Designing a Minibinder Against a Mycoplasmopsis DUF1934 Protein

A binder that covers a mixed surface must bury nonpolar side chains while finding partners for the polar groups it shields from water. The DUF1934 domain-containing protein from Mycoplasmopsis poses this problem: its strands and loops place aromatic and aliphatic residues close to charged ones. The structures described here are models, and every change in binding is a computed estimate that no experiment has checked.

Target sequence: MKIRFTSIQDHKIKNQEPKIVSFEADAEYDLFLDDEDPKQLQYHTYHFKEPSIGESNRIEINSERVNIFTGMSTLTMLKGQKAPNSFVKVDGTQFFLKPFLHEVVIEGNIKKFKYELFGPKDDLIGEFNVSIEELE

Starting binder, 86 residues: MSEEEREEREEREKAEIVRYLRSKGLDGLADIVERDYRYYVRDGLTAEEIEWGFVEADKKIPPTSIIFDIYASALLYIMAERARRR

Computed backbone of the complex, before any changes:
Amino acid sequence: MKIRFTSIQDHKIKNQEPKIVSFEADAEYDLFLDDEDPKQLQYHTYHFKEPSIGESNRIEINSERVNIFTGMSTLTMLKGQKAPNSFVKVDGTQFFLKPFLHEVVIEGNIKKFKYELFGPKDDLIGEFNVSIEELE
Amino acid sequence: MSEEEREEREEREKAEIVRYLRSKGLDGLADIVERDYRYYVRDGLTAEEIEWGFVEADKKIPPTSIIFDIYASALLYIMAERARRR
Repeated sequence: MKIRFTSIQDHKIKNQEPKIVSFEADAEYDLFLDDEDPKQLQYHTYHFKEPSIGESNRIEINSERVNIFTGMSTLTMLKGQKAPNSFVKVDGTQFFLKPFLHEVVIEGNIKKFKYELFGPKDDLIGEFNVSIEELE
Repeated sequence: MSEEEREEREEREKAEIVRYLRSKGLDGLADIVERDYRYYVRDGLTAEEIEWGFVEADKKIPPTSIIFDIYASALLYIMAERARRR
């Protein structure tokens, strides 16, 4: 299927506009059930390549969790709390991050989520509003 | 050097790095530098090292990548950690 991906990235700097990354991509869509999830919630799963660099992205979304996997990063998010075990790879070193998932909206052909990203000392890196729209 | 002179030098150095980053289309990084420059310098990074870090980040991931700002922030954090140890 074809999707429109949009990420609105706000570093919370006074008088500066958020950065917007947006593109269309061909995505593989699946429903995925994590057998170890006690709530048995299914993920809406999208696998696509970022057009500018051809790097694979896998995004898994349900009402309580969002996971994002790229070649250089893993973000695992849990609604309502700073989640452990997220990182970005820099020169072969895992730099650990603390995402806080605020909101997930799942409405038909549109999935949206909002998270804040913190560094190891609870320093704010930014706020991210992401949407995936399924196109016909 | 007085505290006032130090602050003026730091503002000039920051402004030059920000101008460089924006001239390369690296607005997200420029925003991070405007916020965090004093902390990097306090950790012992020089202006030249800070600029080098952004050049290296750009070689690894283009600024249009959805993870670029995260990657660049992490790289500077690692460089600052190393500077504190020297």

The binder meets the site mainly through helix 4 and the loop before it, with further contacts from helix 2. All mutations are in the binder, and each trial is compared with the parent sequence, the best design up to that point.

1. D69N reduces predicted binding, and the parent sequence is kept. In helix 4, binder D69 packs against and hydrogen-bonds to target H11 and forms a salt bridge with target K19. Asparagine has nearly the same shape but no charge, so the loss of that ion pair is a plausible cause. The variant has no reliable pose in which to check this.

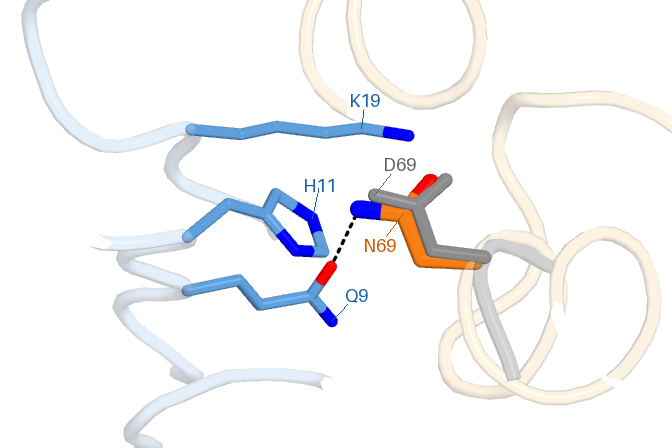
D69N near target Q9, H11 and K19, with the old side chain in gray, the new one in orange and target residues in blue. In every panel, a dashed line is a polar contact in that particular model; some don't hold up in repeat predictions, and the text doesn't count them.

2. S65T gives a poorer predicted binder and is discarded. Binder S65, in the loop before helix 4, only grazes target K19, E50 and I53. Threonine keeps the hydroxyl but adds a branching methyl group, which may crowd the loop or alter its shape. The variant's placement is too uncertain to tell.

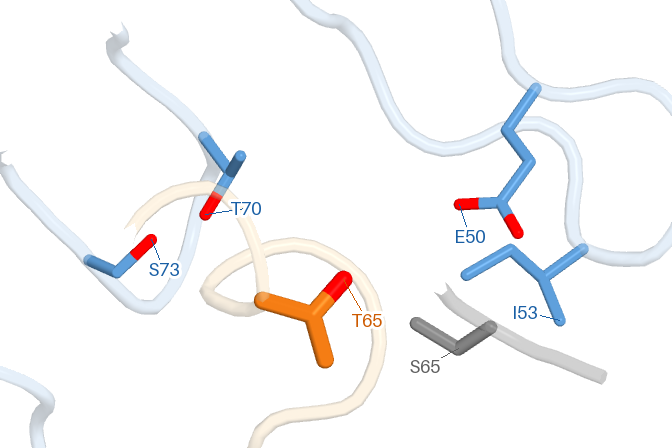
S65T with target E50, I53, T70 and S73, the variant laid onto the earlier design's pose.

3. With L75E, predicted binding is weaker, so leucine stays. Binder L75 in helix 4 rests against target V90. No dependable pose emerges for the variant, but a carboxylate is costly to strip of water, and a valine side chain offers it nothing in return.

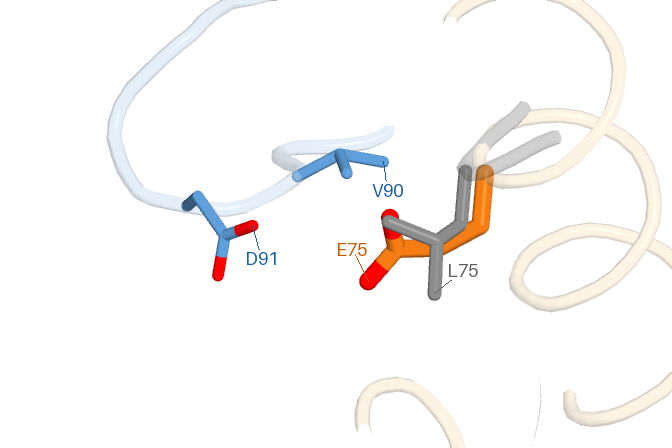
L75E beside target V90 and D91.

4. A74L sharply reduces predicted binding and is rejected. Binder A74 in helix 4 packs its methyl group against target F95. Leucine is also nonpolar, so size is the likelier difficulty: the helix may lie too close to the target to admit it. The model cannot place this variant with confidence.

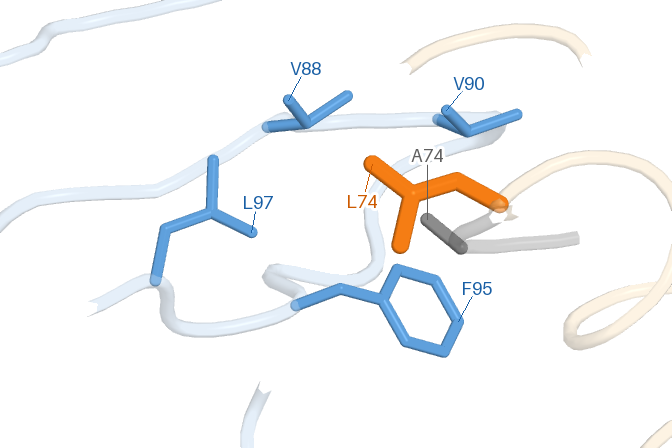
A74L among target V88, V90, F95 and L97.

5. D31Y+I32V weakens predicted binding, and neither mutation is kept. In helix 2, binder D31 packs on target I13 and Q16 and hydrogen-bonds to the latter, while binder I32 just brushes target H11. The pair replaces a small acid with a bulky ring and shortens its neighbor. With both changed and no trustworthy pose, the loss cannot be assigned to either.

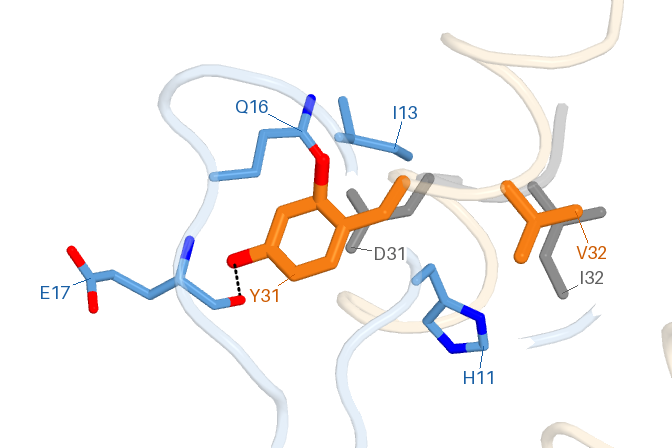
D31Y+I32V near target H11, I13, Q16 and E17.

6. Y77R improves predicted binding and enters the parent sequence. Binder Y77 in helix 4 packs on target F95; arginine preserves that contact and adds a salt bridge to target D123. Its hydrocarbon stem and charged tip appear well suited to a spot where an aromatic ring adjoins an acid. Elsewhere, binder Y39 gains packing on target D123, and binder D31 loses packing on target Q16.

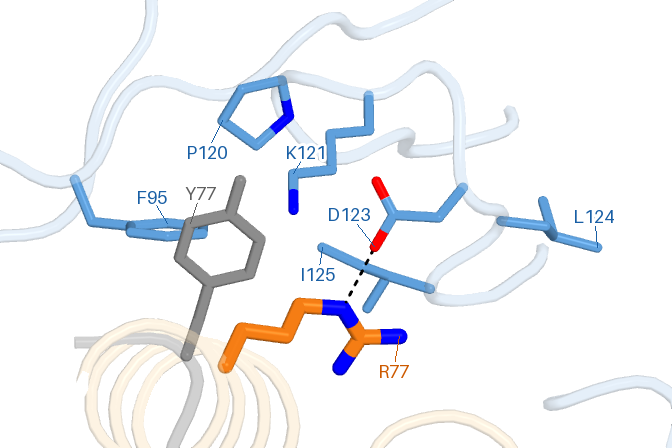
Y77R with target F95, P120, K121, D123, L124 and I125.

7. T64E yields a better predicted binder and is carried forward. In the binder's loop, T64 has only glancing contact with target V21, E50 and S52, whereas the longer glutamate packs on target S52. Binder R22 also gains a hydrogen bond to target Q16. Binder R35 shifts its hydrogen bond with target H11 to that residue's backbone and packs on target I125, while binder Y39 leaves target D123. The benefit may therefore come partly from a resettling of the wider interface.

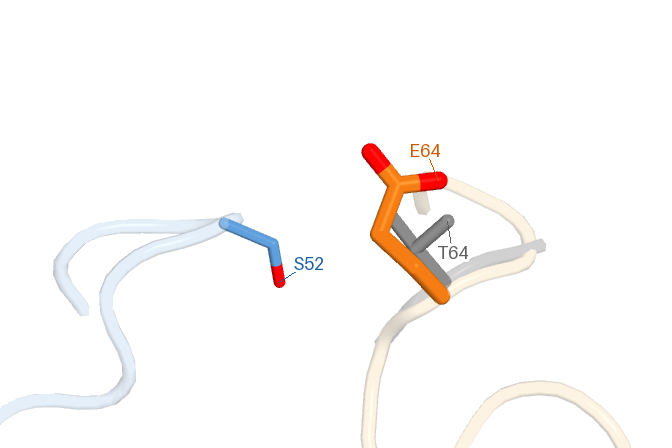
T64E beside target S52.

8. Predicted binding is much weaker with F68T, so the parent sequence stands. Binder F68 in helix 4 makes only marginal contact with target K19, which does not explain so large an effect. The variant lacks a reliable pose. The ring may support the binder's own fold, and threonine is also less favorable in a helix.

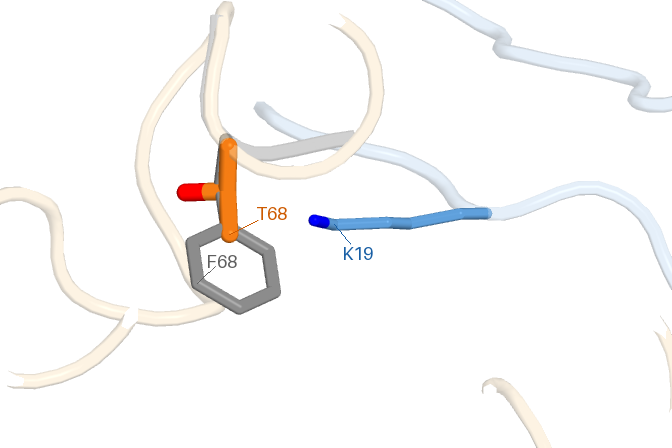
F68T near target K19.

9. A74L, now in a parent sequence carrying R77 and E64, greatly reduces predicted binding and is dropped. Binder A74 still lies against target F95, and the leucine variant again has no convincing pose. The same result in both backgrounds strengthens the inference that space here is tight.

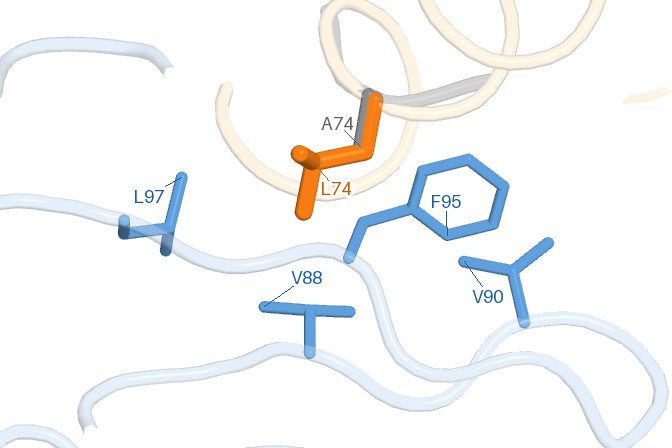
A74L with target V88, V90, F95 and L97.

10. E51L+I66W makes predicted binding stronger, and both mutations are retained. Binder position 51 in helix 3 has no persistent target contact as either residue. In the loop, binder I66 packs on target F5, F23 and E50. Tryptophan instead packs on target F5, V21, I68 and L75, keeps the backbone hydrogen bonds to target Q9 and E50, and adds a hydrogen bond to target N57. Binder I70 loses its contact with target V88. A broad ring with an NH donor seems to suit this partly polar pocket, although this trial alone cannot separate the mutations.

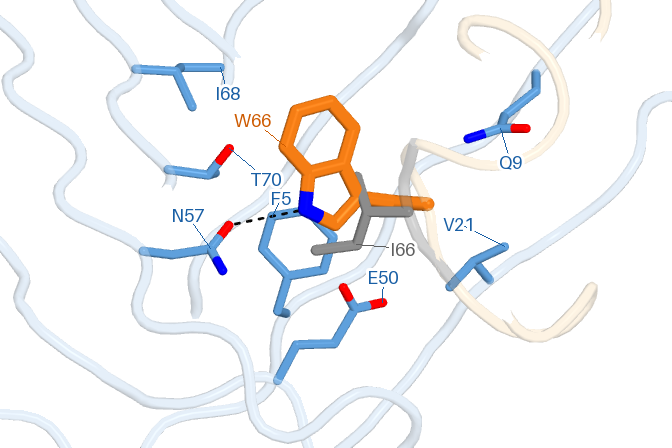
I66W among target F5, Q9, V21, E50, N57, I68 and T70.

11. D69S is a much poorer predicted binder and is set aside. In the parent sequence, binder D69 packs on target H11 and K19, hydrogen-bonding to the histidine and pairing with the lysine's charge. Serine is shorter and neutral. Its pose is uncertain, but the result agrees with D69N in suggesting that polarity alone cannot replace the carboxylate.

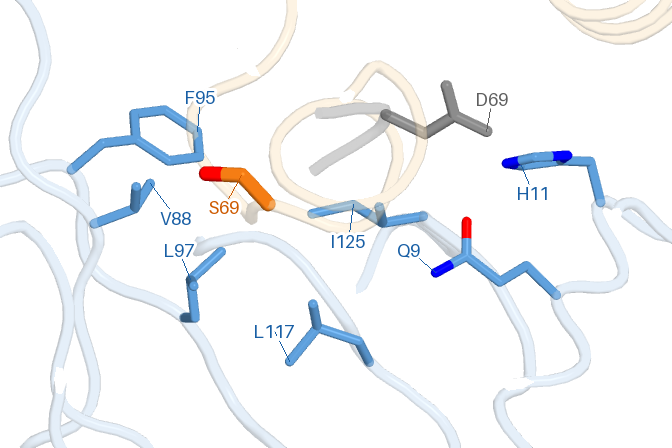
D69S with target Q9, H11, V88, F95, L97, L117 and I125, the variant laid onto the earlier design's pose.

12. With D58K, predicted binding is improved, and the variant becomes the parent sequence. Neither aspartate nor lysine at this helix 3 position keeps steady contact with the target, and the only interface change is that binder D31 loses packing on target Q16. The contacts do not account for the gain, though the charge reversal might act through helix stability or longer-range electrostatics.

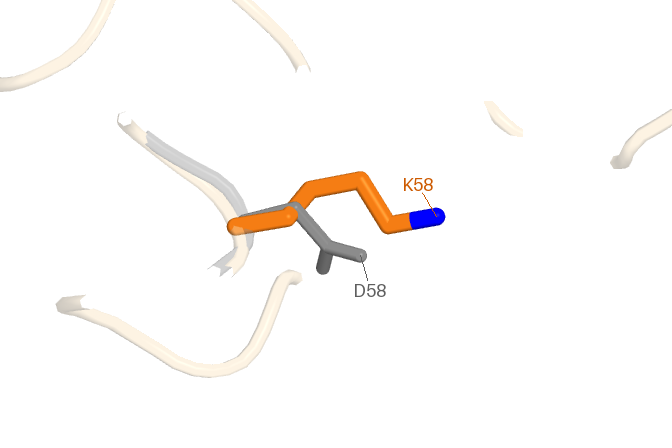
D58K, with no target residue close enough to be drawn.

13. I70F reduces predicted binding substantially and is not adopted. Binder I70 in helix 4 packs on target L117 and F128. Phenylalanine keeps target L117 and reaches target S73 and V88, but loses F128. Its neighbors shift too: binder W66 trades target L75 for target S7 and I59, binder I67 meets target T70, and binder I61 leaves target I53. Binder R35 also loses its hydrogen bond to the backbone of target L124. The larger ring probably disturbs a close fit, for which the new contacts do not compensate.

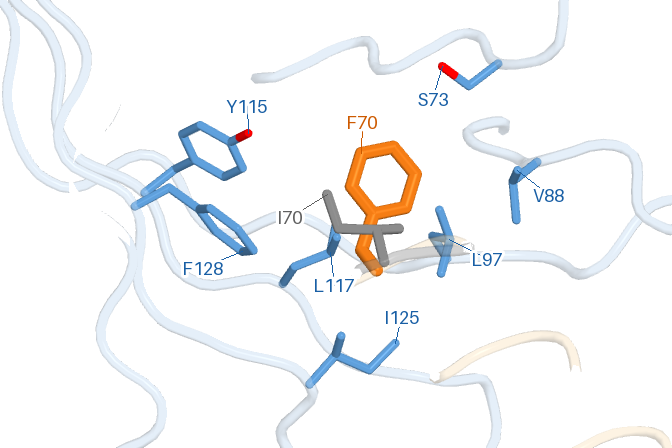
I70F among target S73, V88, L97, Y115, L117, I125 and F128.

14. R35P+E81A leaves predicted binding weaker, and the parent sequence is retained. Binder R35 in helix 2 hydrogen-bonds to the backbone of target H11, L124 and I125 and packs on target I13 and I125. Proline replaces all this with a backbone hydrogen bond to target Q16. In helix 4, alanine removes the salt bridge between binder E81 and target K121. Binder R22 and D31 lose contacts, while binder E7, D36 and R38 find new hydrogen bonds, a rearrangement consistent with proline distorting the helix. Either mutation could contribute to the decline.

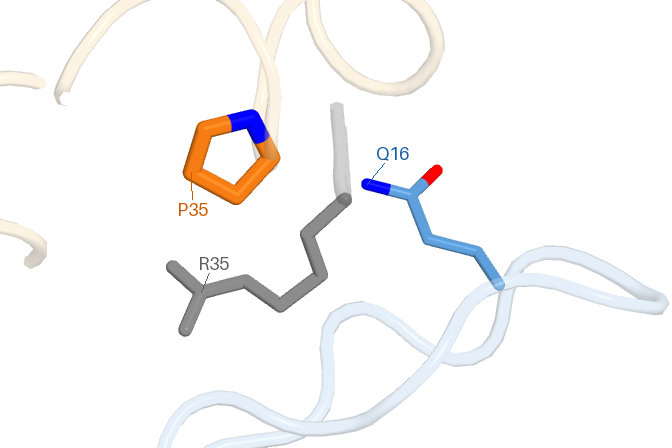
R35P near target Q16, the old binder laid onto the new pose.

15. E34S leaves predicted binding essentially unchanged and is not carried forward. Binder E34 in helix 2 packs on target I13, which the shorter serine scarcely reaches. This contact appears to contribute little, perhaps because binder D31 and R35 also cover that isoleucine.

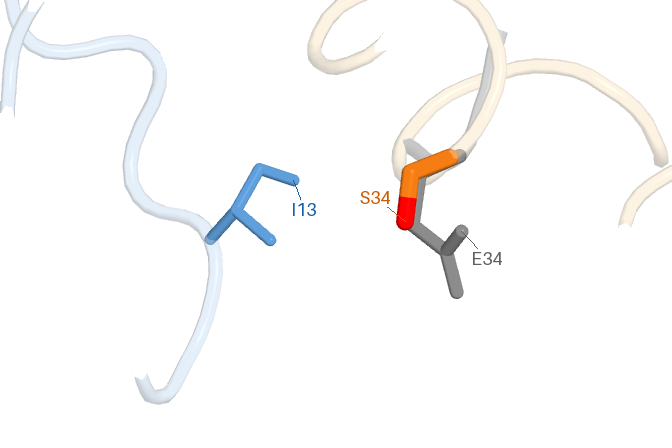
E34S beside target I13.

16. The reversion W66I is a poorer predicted binder, so tryptophan remains. Isoleucine returns to target F5, F23 and E50 and keeps the backbone hydrogen bonds, but gives up packing on target V21, I68 and L75 and the hydrogen bond to target N57. Added packing by binder R22, I70 and Y71 does not make up the difference. Because binder L51 is still present, this trial isolates a predicted benefit from tryptophan itself.

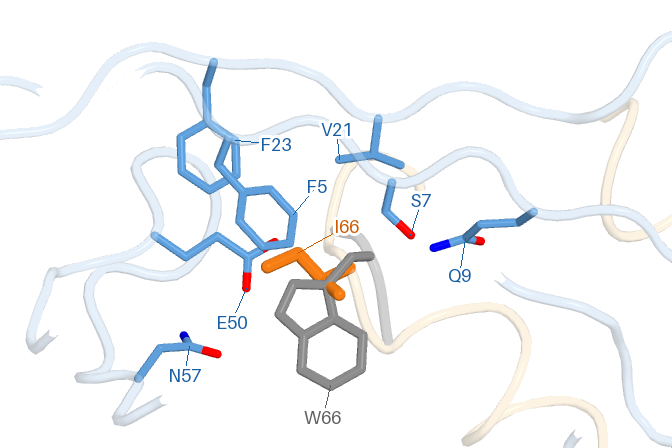
W66I among target F5, S7, Q9, V21, F23, E50 and N57.

17. Predicted binding is far weaker with I32V+E81D, and both mutations are discarded. Each shortens a side chain by one carbon. Binder V32 loses the faint contact with target H11, and binder D81 hardly reaches target K121, breaking the salt bridge despite keeping its charge. Packing of binder E34 on target I13 and binder D69 on target K19 also disappears. Reach may matter at position 81, but neither mutation is tested alone.

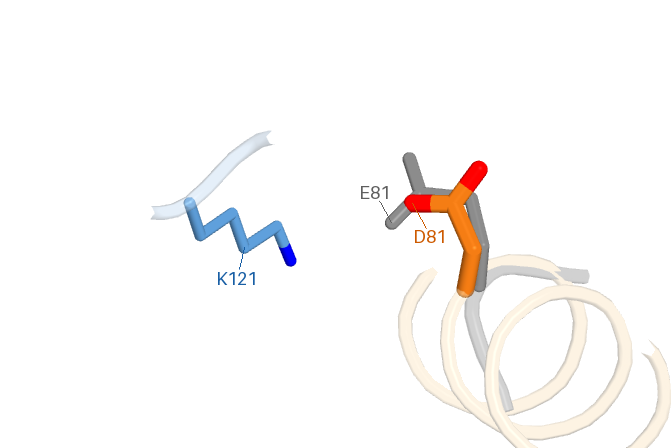
E81D near target K121.

18. D69G causes a large reduction in predicted binding, and the parent sequence is kept. Glycine makes no lasting target contact, abandoning target H11 and K19, and its flexibility may loosen helix 4. Binder D31 also loses target H11 and I13, while binder R35 exchanges its hydrogen bond to the backbone of target H11 for packing. Asparagine, serine and glycine all lack the negative charge, the simplest shared explanation for their results.

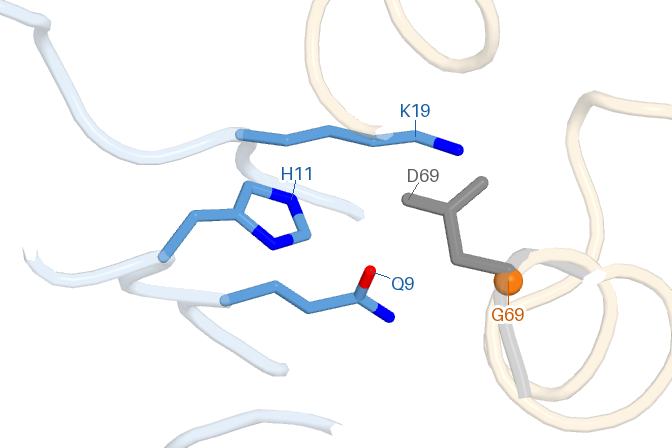
D69G near target Q9, H11 and K19.

The best design overall comes from trial 12 and carries E51L+D58K+T64E+I66W+Y77R. Its predicted binding is much stronger than that of the starting binder, and its interface is modeled with confidence.

Final sequence: MSEEEREEREEREKAEIVRYLRSKGLDGLADIVERDYRYYVRDGLTAEEILWGFVEAKKKIPPESWIFDIYASALLRIMAERARRR

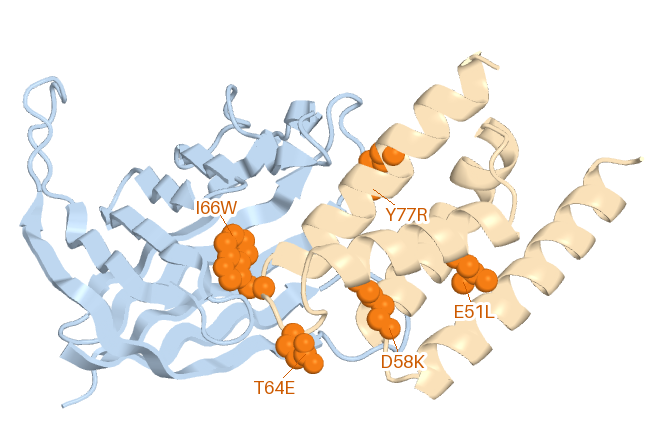
The whole final complex, with the target in pale blue, the binder in pale orange and side chains that differ from the start as orange spheres.

Against this target, the predictions favor nonpolar side chains matched to the available space. Binder position 66 prefers tryptophan, filling the pocket at target F5, V21, I68 and L75 and hydrogen-bonding to target N57. Binder I70 suits target L117 and F128, a small residue at binder position 74 suits target F95, and binder L75 suits target V90.

Around this core, the models favor aspartate at binder position 69 for target H11 and K19, and arginine at 77 for target F95 and D123. Binder E64 and K58 also help predicted binding, and S65 and F68 are worth preserving, although their contacts explain less. Binder R35, bonded to the target backbone, and E81, paired with target K121, are supported only by paired mutations. The predictions argue against added bulk at binder positions 70 and 74, an acid at 75, and any loss of the carboxylate at 69.